Nanobody edits against a DUF192 domain-containing protein

The nanobody covered a target surface made of strands, their adjoining loops and one side of a helix, with hydrophobic patches lying among charged side chains. The target was a DUF192 domain-containing protein from a Latescibacteria bacterium. All structures and outcomes here are a model's predictions, plausible but never measured.

Target sequence: MSVHNKTRGTMLAKHLLTLNSNTYSTLRSLNRAGIPKNCALWIAPCRAIYTVGLKKTVDIAFLNRHGRVVSLYRNFPPDCIADSASGAVSAVELPPDALSESDTDVGDTIELDPT

Starting nanobody: QVQLVESGGGVVQAGGSLRLSCAASGSGVRILDMAWYRQAPGNVRRLVAAIQVGDGGTNYEDSVRGRFTISRDNAENTVSLQMNSLKPEDTAIYYCNVFLRDLEDDLLDHSWGQGTQVTVSS

Here is the predicted structure of the unmutated complex.
């Protein structure tokens, strides 16, 4: 399953990771090691991203219920908390530069592609 | 909802000690991490120390490592910050933060305390 910017016709990630409450602690440990290239961490439901203990910056997109980007952070620093804009129900966490390399901005629609 | 009550701030001479406390209360949430941040005038809010509720793992800002100790009281959902060997540059408003999951809808979110002033005089 891959992550696409439908609005721009670009790819954000080749592999989607899906978080649920039972695996959050394991996924947090993986996130602190760094999100692998071409991967995305999908977190739902989510209003904030907690970066305490991360070693690298991350890209973050907050999505509404229709998959539309309502806010984003490029190269968000470790040891911080990223808040969403009003209306966010999920977040996509990406390696650094993934948002700029996919030309992704607020208002774009993000889509999952099954294979 | 969760409410955070911070205490323990004040004025102290350089080289002195203070202990901050933050009690988290509320129902319907699972607290995942607890932390202290600080903000000096004209600066952004920055992490001081954090503790994971699950495994007790801690993170410290480099400038406080060895001087400050974060700990969690099992009985009361209370996080404390023991601050030793205080320096004038530790002067700031200290904010408690909790990262949490809402048990009704699994929403991940966070909450800030009101802040408590710490002033270290020479």

Numbering runs sequentially along each chain, not by an antibody scheme. At the start, the binder's CDR3 ran along target P45 to A48, its CDR1 met target Y24, R28 and Y50, and its CDR2 and framework covered target V52, D79 and I81. Each round edited the working design, the best binder so far.

1. The first round combined Q52N in CDR2 with D106G in CDR3. Q52 had grazed target R28, and D106 had rested against target P45. Predicted affinity stood above that of the starting design, and both edits were carried forward. N52 lightly touched target Y24, S25 and R28, while the G106 backbone hydrogen-bonded to target S21. Glycine's flexibility may have allowed that bond, though the gain could not be assigned to either edit.

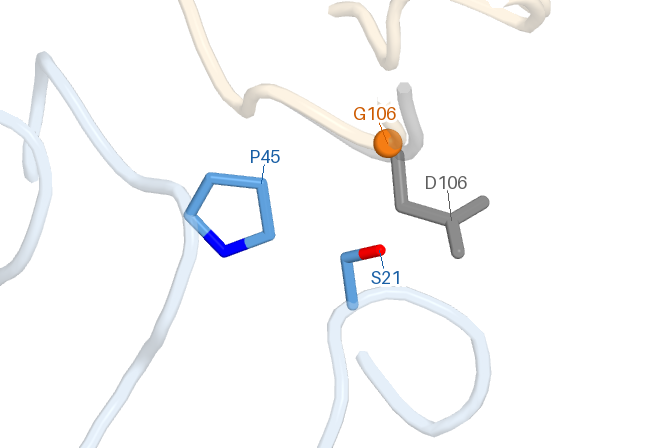
D106G beside target S21 and P45, with the old side chain in gray, the new in orange and target residues in blue. Only one of the repeated predictions is pictured each time, with dashes for its possible hydrogen bonds; the text follows the consensus of the predictions, so the two can differ.

2. L32F in CDR1 came with D109E in CDR3. L32 had leaned on target Y24, and D109 had lain along target R47 in a salt bridge, close to the like charge of target D83. By the model's reckoning, the variant was a far weaker binder than the working design. F32 met target S25 instead of Y24, and E109 kept the salt bridge but not the packing. Either larger side chain could have fitted poorly.

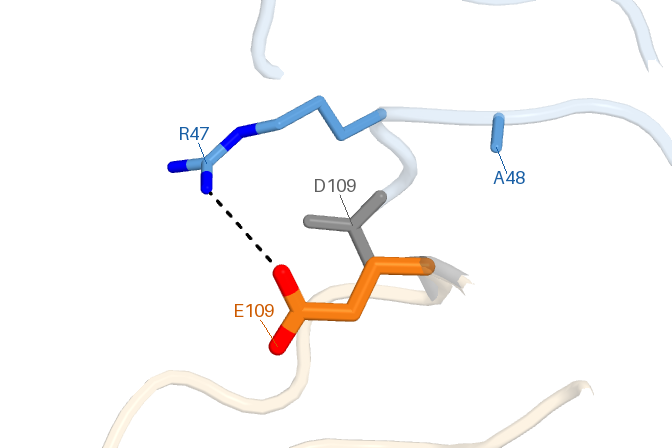
D109E with target R47 and A48.

3. L32W alone replaced the leucine that met target Y24. The predicted affinity trailed that of the working design. W32 lay against target N22 and S25; binder D33 gained a hydrogen bond to target Y50, and binder N97 left target I81. Like phenylalanine, tryptophan missed Y24, suggesting that aromatics fit this spot less well than leucine.

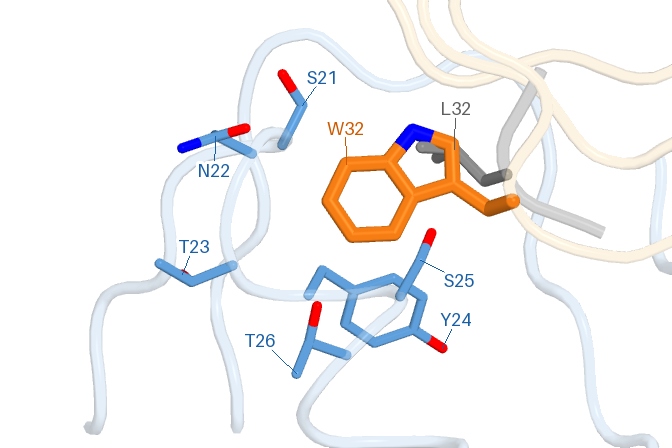
L32W with target residues S21 through T26.

4. R101Q and D109V changed CDR3 residues that had, respectively, touched target S21 while hydrogen-bonding to target N22, and paired with target R47. Against the working design, predicted binding was about equivalent, and neither edit was kept. Q101 hydrogen-bonded to S21, V109 only brushed target R47 and A48, and binder H110 lost contact with A48. The salt bridge seemed dispensable, although relief of repulsion from target D83, or the new glutamine, could have offset its loss.

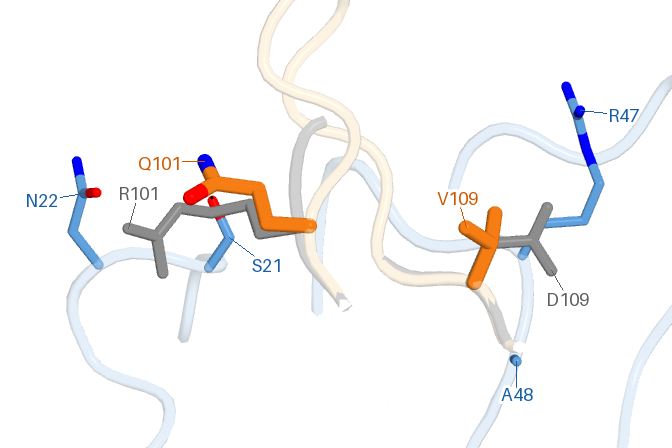
R101Q and D109V with target S21, N22, R47 and A48.

5. L107F enlarged a CDR3 residue that sat over target P45, C46 and R47. Once it was introduced, the nanobody became a tighter binder in the model, and this variant became the working design. F107 kept those contacts and also reached target V89, probably covering more hydrophobic surface with its broad ring. Other contacts shifted too: binder D33 hydrogen-bonded to target Y50, binder N52 settled against target R28, and binder R101 moved its hydrogen bond from target N22 to S21.

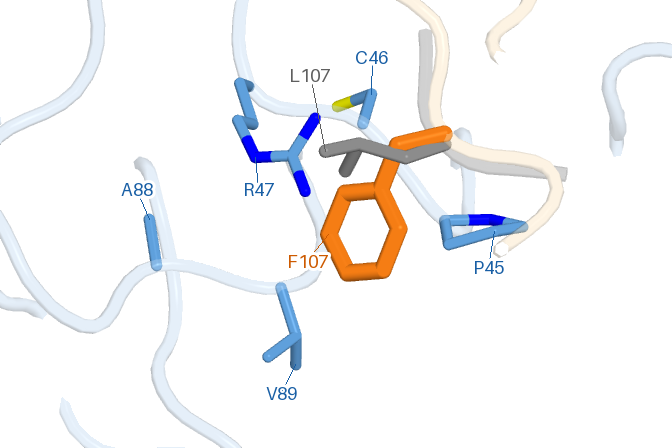
L107F with target P45, C46, R47, A88 and V89.

6. N52Q and F107L restored starting residues where N52 had met target R28 and F107 had spanned target P45 to R47 and V89. Computed affinity fell below that of the working design. Q52 gained a hydrogen bond to R28, but L107 did not reach V89, and binder D105 lost a salt bridge to R47. Losing the ring was a likely cause, given round 5, though the share due to position 52 remained unknown.

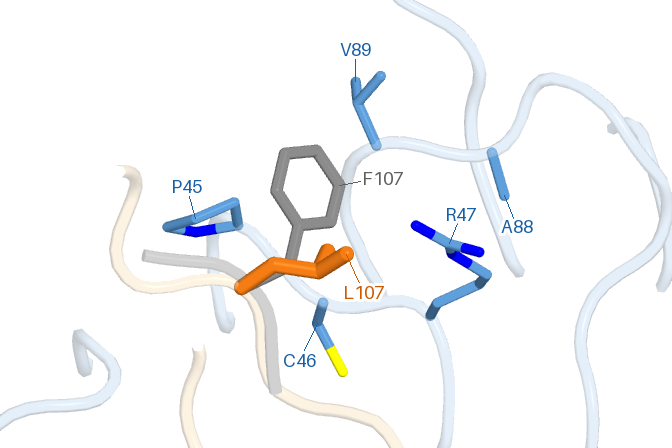
F107L with target P45, C46, R47, A88 and V89.

7. H110W replaced a CDR3 histidine that lay against target I81 and D83 and hydrogen-bonded to the latter. The model made this variant a much weaker binder than the working design. W110 preserved those interactions and added target A48, but the binder's framework residues Y37 and W112 both came off I81. The bulky indole probably crowded its neighbors away from that hydrophobic side chain.

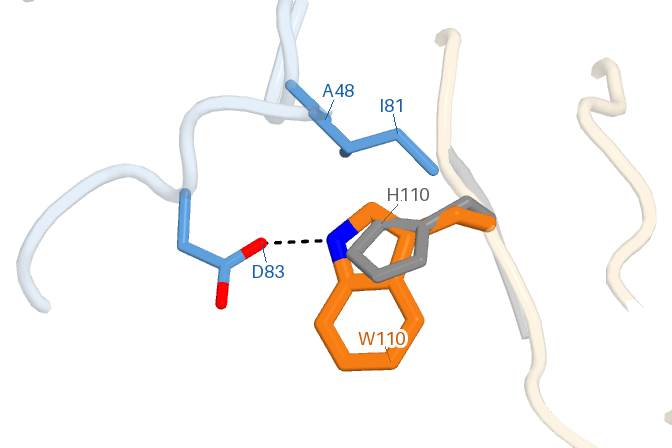
H110W with target A48, I81 and D83.

8. F107T put a small polar residue in place of the ring covering target P45 to R47 and V89. The resulting affinity was predicted to trail that of the working design. T107 still touched P45 to R47 but missed V89, and the salt bridge from binder D105 to R47 disappeared. A new backbone hydrogen bond between binder L108 and target A48 apparently could not make up for the reduced hydrophobic cover.

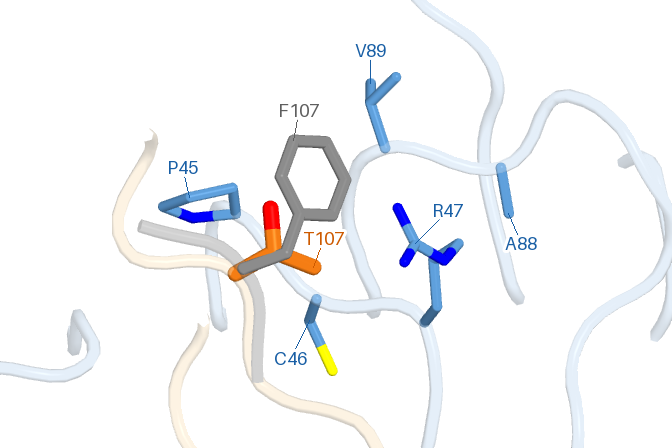
F107T with target P45, C46, R47, A88 and V89.

9. L108T altered a CDR3 residue whose side chain met target S21 and C46 and whose backbone paired with that of target P45 and R47. Compared with the working design, modelled binding was far weaker. T108 kept the R47 bond and added one to the backbone of target A48, but lost the P45 bond and the side-chain packing. Binder D33 also lost its hydrogen bonds to target Y24 and Y50. Leucine's nonpolar bulk probably helped seat this stretch of the loop.

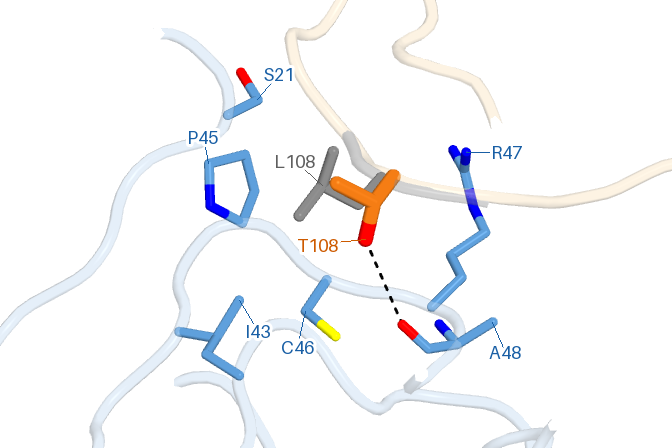
L108T with target S21, I43 and P45 through A48.

10. F107E introduced a negative charge where the ring had met target P45 to R47 and V89. With it, the nanobody was predicted to bind far more weakly than the working design. E107 touched P45 to R47 without forming a salt bridge, and V89 was left uncovered. Binder D105 lost its salt bridge to R47, and binder D109 its packing there. A carboxylate was probably costly on this largely nonpolar patch, especially in an already acidic loop.

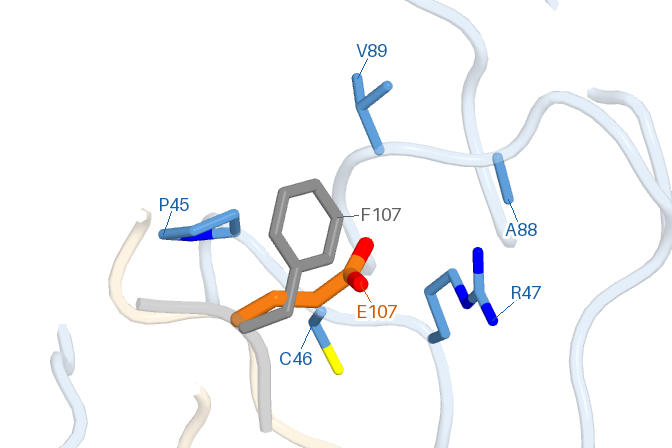
F107E with target P45, C46, R47, A88 and V89.

11. L108V was paired with H110Y. L108 had met target S21 and C46, and H110 target I81 and D83. Expected affinity stood below that of the working design. V108 kept the backbone bonds to target P45 and R47 but shifted its packing to target Y24. Y110 retained the D83 hydrogen bond and added target A48, while binder Y37 again left I81, which binder F99 now touched. Either a shorter residue at 108 or crowding at 110 could have been responsible.

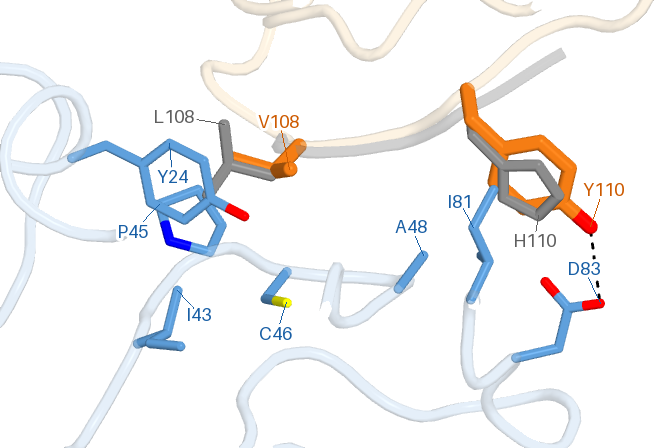
L108V and H110Y with target Y24, I43, P45, C46, A48, I81 and D83.

12. R101S accompanied H110W, replacing the arginine bonded to target S21 and the histidine on target I81 and D83. The model judged the variant a weaker binder than the working design. S101 hardly reached S21, although binder R30 found that residue's backbone. W110 made the same contacts as in round 7, and binder Y37 once more lost I81. The drop was milder than with H110W alone, perhaps because binder W112 stayed on I81.

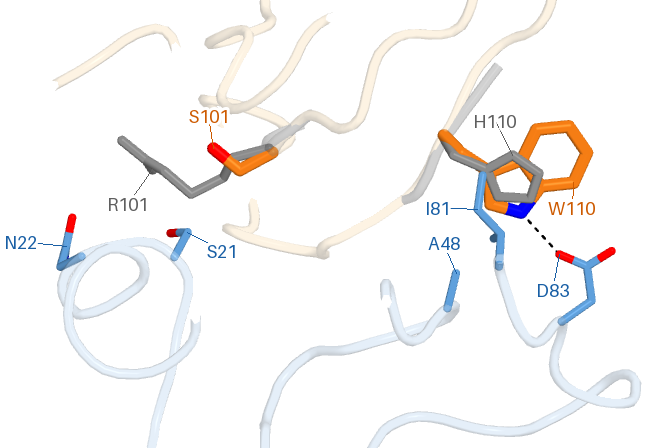
R101S and H110W with target S21, N22, A48, I81 and D83.

13. L32P placed proline at the CDR1 position that leaned on target Y24. Its predicted affinity lagged far behind that of the working design. P32 made no lasting contact, binder D33 lost its hydrogen bonds to target Y24 and Y50, and binder N52 left target R28. Proline restricts the backbone and lacks an amide hydrogen, so it may have distorted CDR1 as well as removing leucine's contact.

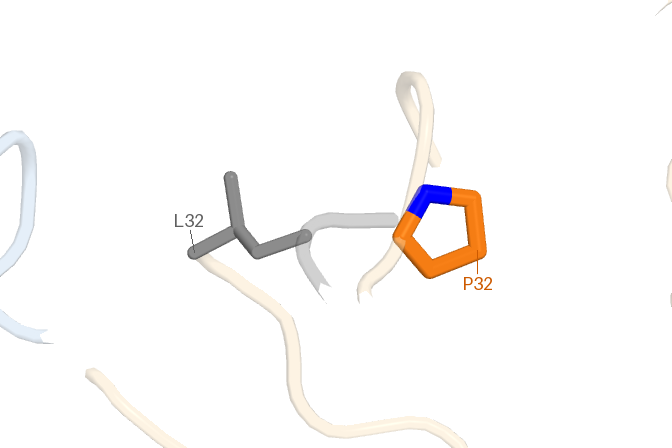
L32P, with the old binder laid onto the new pose and no target residue near enough to draw.

14. N59S in CDR2 came with N97R in CDR3. N59 had rested on target V52, and N97 had just skimmed target I81. Relative to the working design, predicted binding was much weaker. S59 only grazed target V52 and D79. R97 lay against I81, while binder Y37 traded that contact for a hydrogen bond to the D79 backbone, and binder R101 left target S21. A long, charged residue beside I81 may have been disruptive, but thinner cover of V52 could equally have mattered.

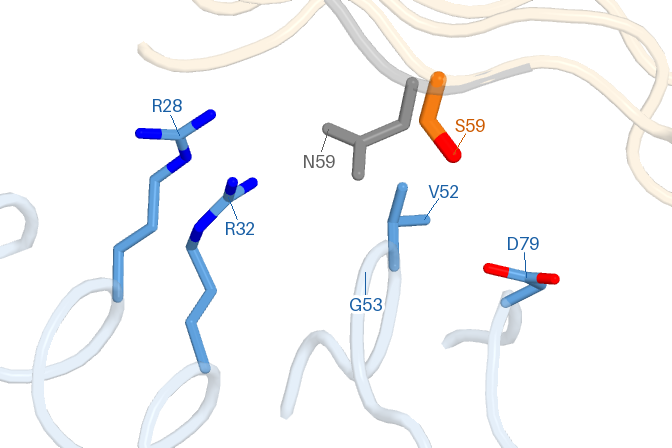
N59S with target R28, R32, V52, G53 and D79.

15. F107Q put a neutral amide in place of the ring over target P45 to R47 and V89. Once this was introduced, the nanobody became a weaker binder in the model, and the phenylalanine stayed. Q107 hydrogen-bonded to the backbone of target C46 and R47, and binder L108 to that of target A48, but the V89 contact was gone. Added polar bonds again seemed a poor exchange for hydrophobic coverage.

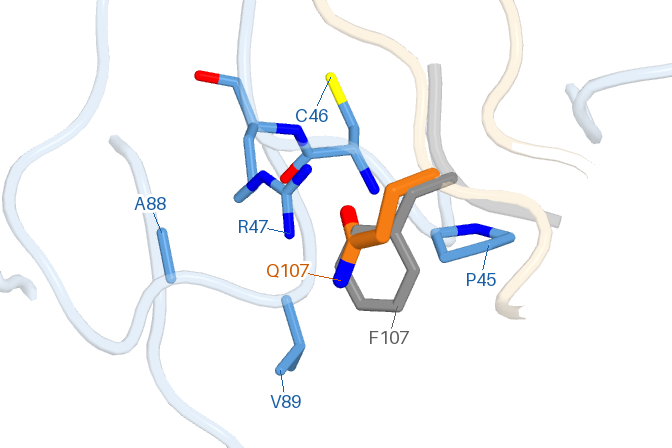
F107Q with target P45, C46, R47, A88 and V89.

16. G57K added a long, positive side chain in CDR2, where glycine had scarcely touched target R28. Predicted affinity stood about level with that of the working design, and the edit was not kept. K57 found no stable partner on the target. Binder L32 and D33 lost their respective packing and hydrogen bond with target Y24, and D33 its bond to target Y50, while binder N52 and R101 gained bonds to target S25 and N22. These shifts may have offset each other, so those CDR1 contacts alone were not a reliable guide to the outcome.

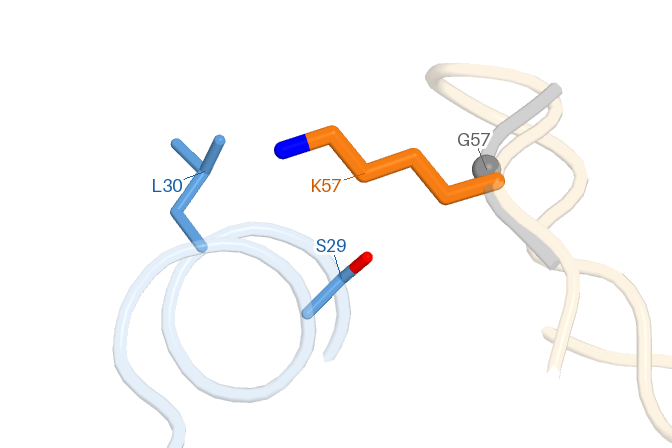
G57K with target S29 and L30.

The best design overall came from round 5. It carried Q52N, D106G and L107F, and was predicted to bind far more strongly than the start, with a confidently modelled interface.

Final nanobody: QVQLVESGGGVVQAGGSLRLSCAASGSGVRILDMAWYRQAPGNVRRLVAAINVGDGGTNYEDSVRGRFTISRDNAENTVSLQMNSLKPEDTAIYYCNVFLRDLEDGFLDHSWGQGTQVTVSS

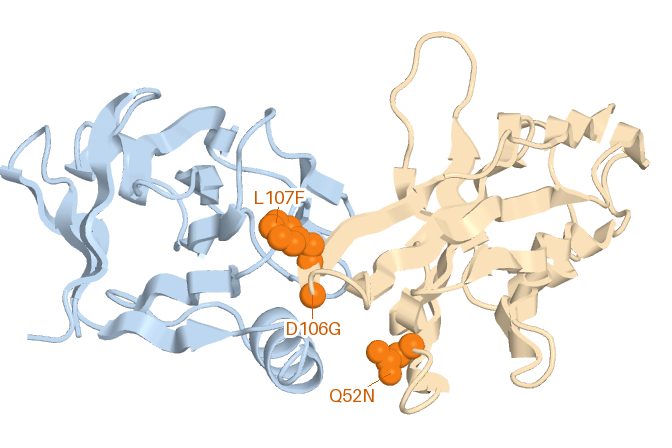
The final complex, with the target in pale blue, the binder in pale orange and side chains that differ from the start as orange spheres.

For this target, the predictions favored a close-fitting hydrophobic CDR3. At binder position 107, phenylalanine was the only residue tried that reached target V89, and smaller, polar and especially acidic replacements fared worse. Position 108 favored leucine against target C46, with its backbone paired to target P45 and R47. At 110, compact histidine bonded to target D83 while leaving room for binder Y37 and W112 on target I81. In CDR1, position 32 favored leucine near target Y24 over aromatics or proline. N52 and G106 were favored as a pair, and positions 57, 101 and 109 appeared more tolerant, the last two on the evidence of combined edits. Binder D33 against target R28 and aromatic F99 against target Y24, A48 and Y50 completed the core, though neither was varied. Above all, the predictions argued against bulk that crowds target I81 and against trading hydrophobic packing for extra hydrogen bonds.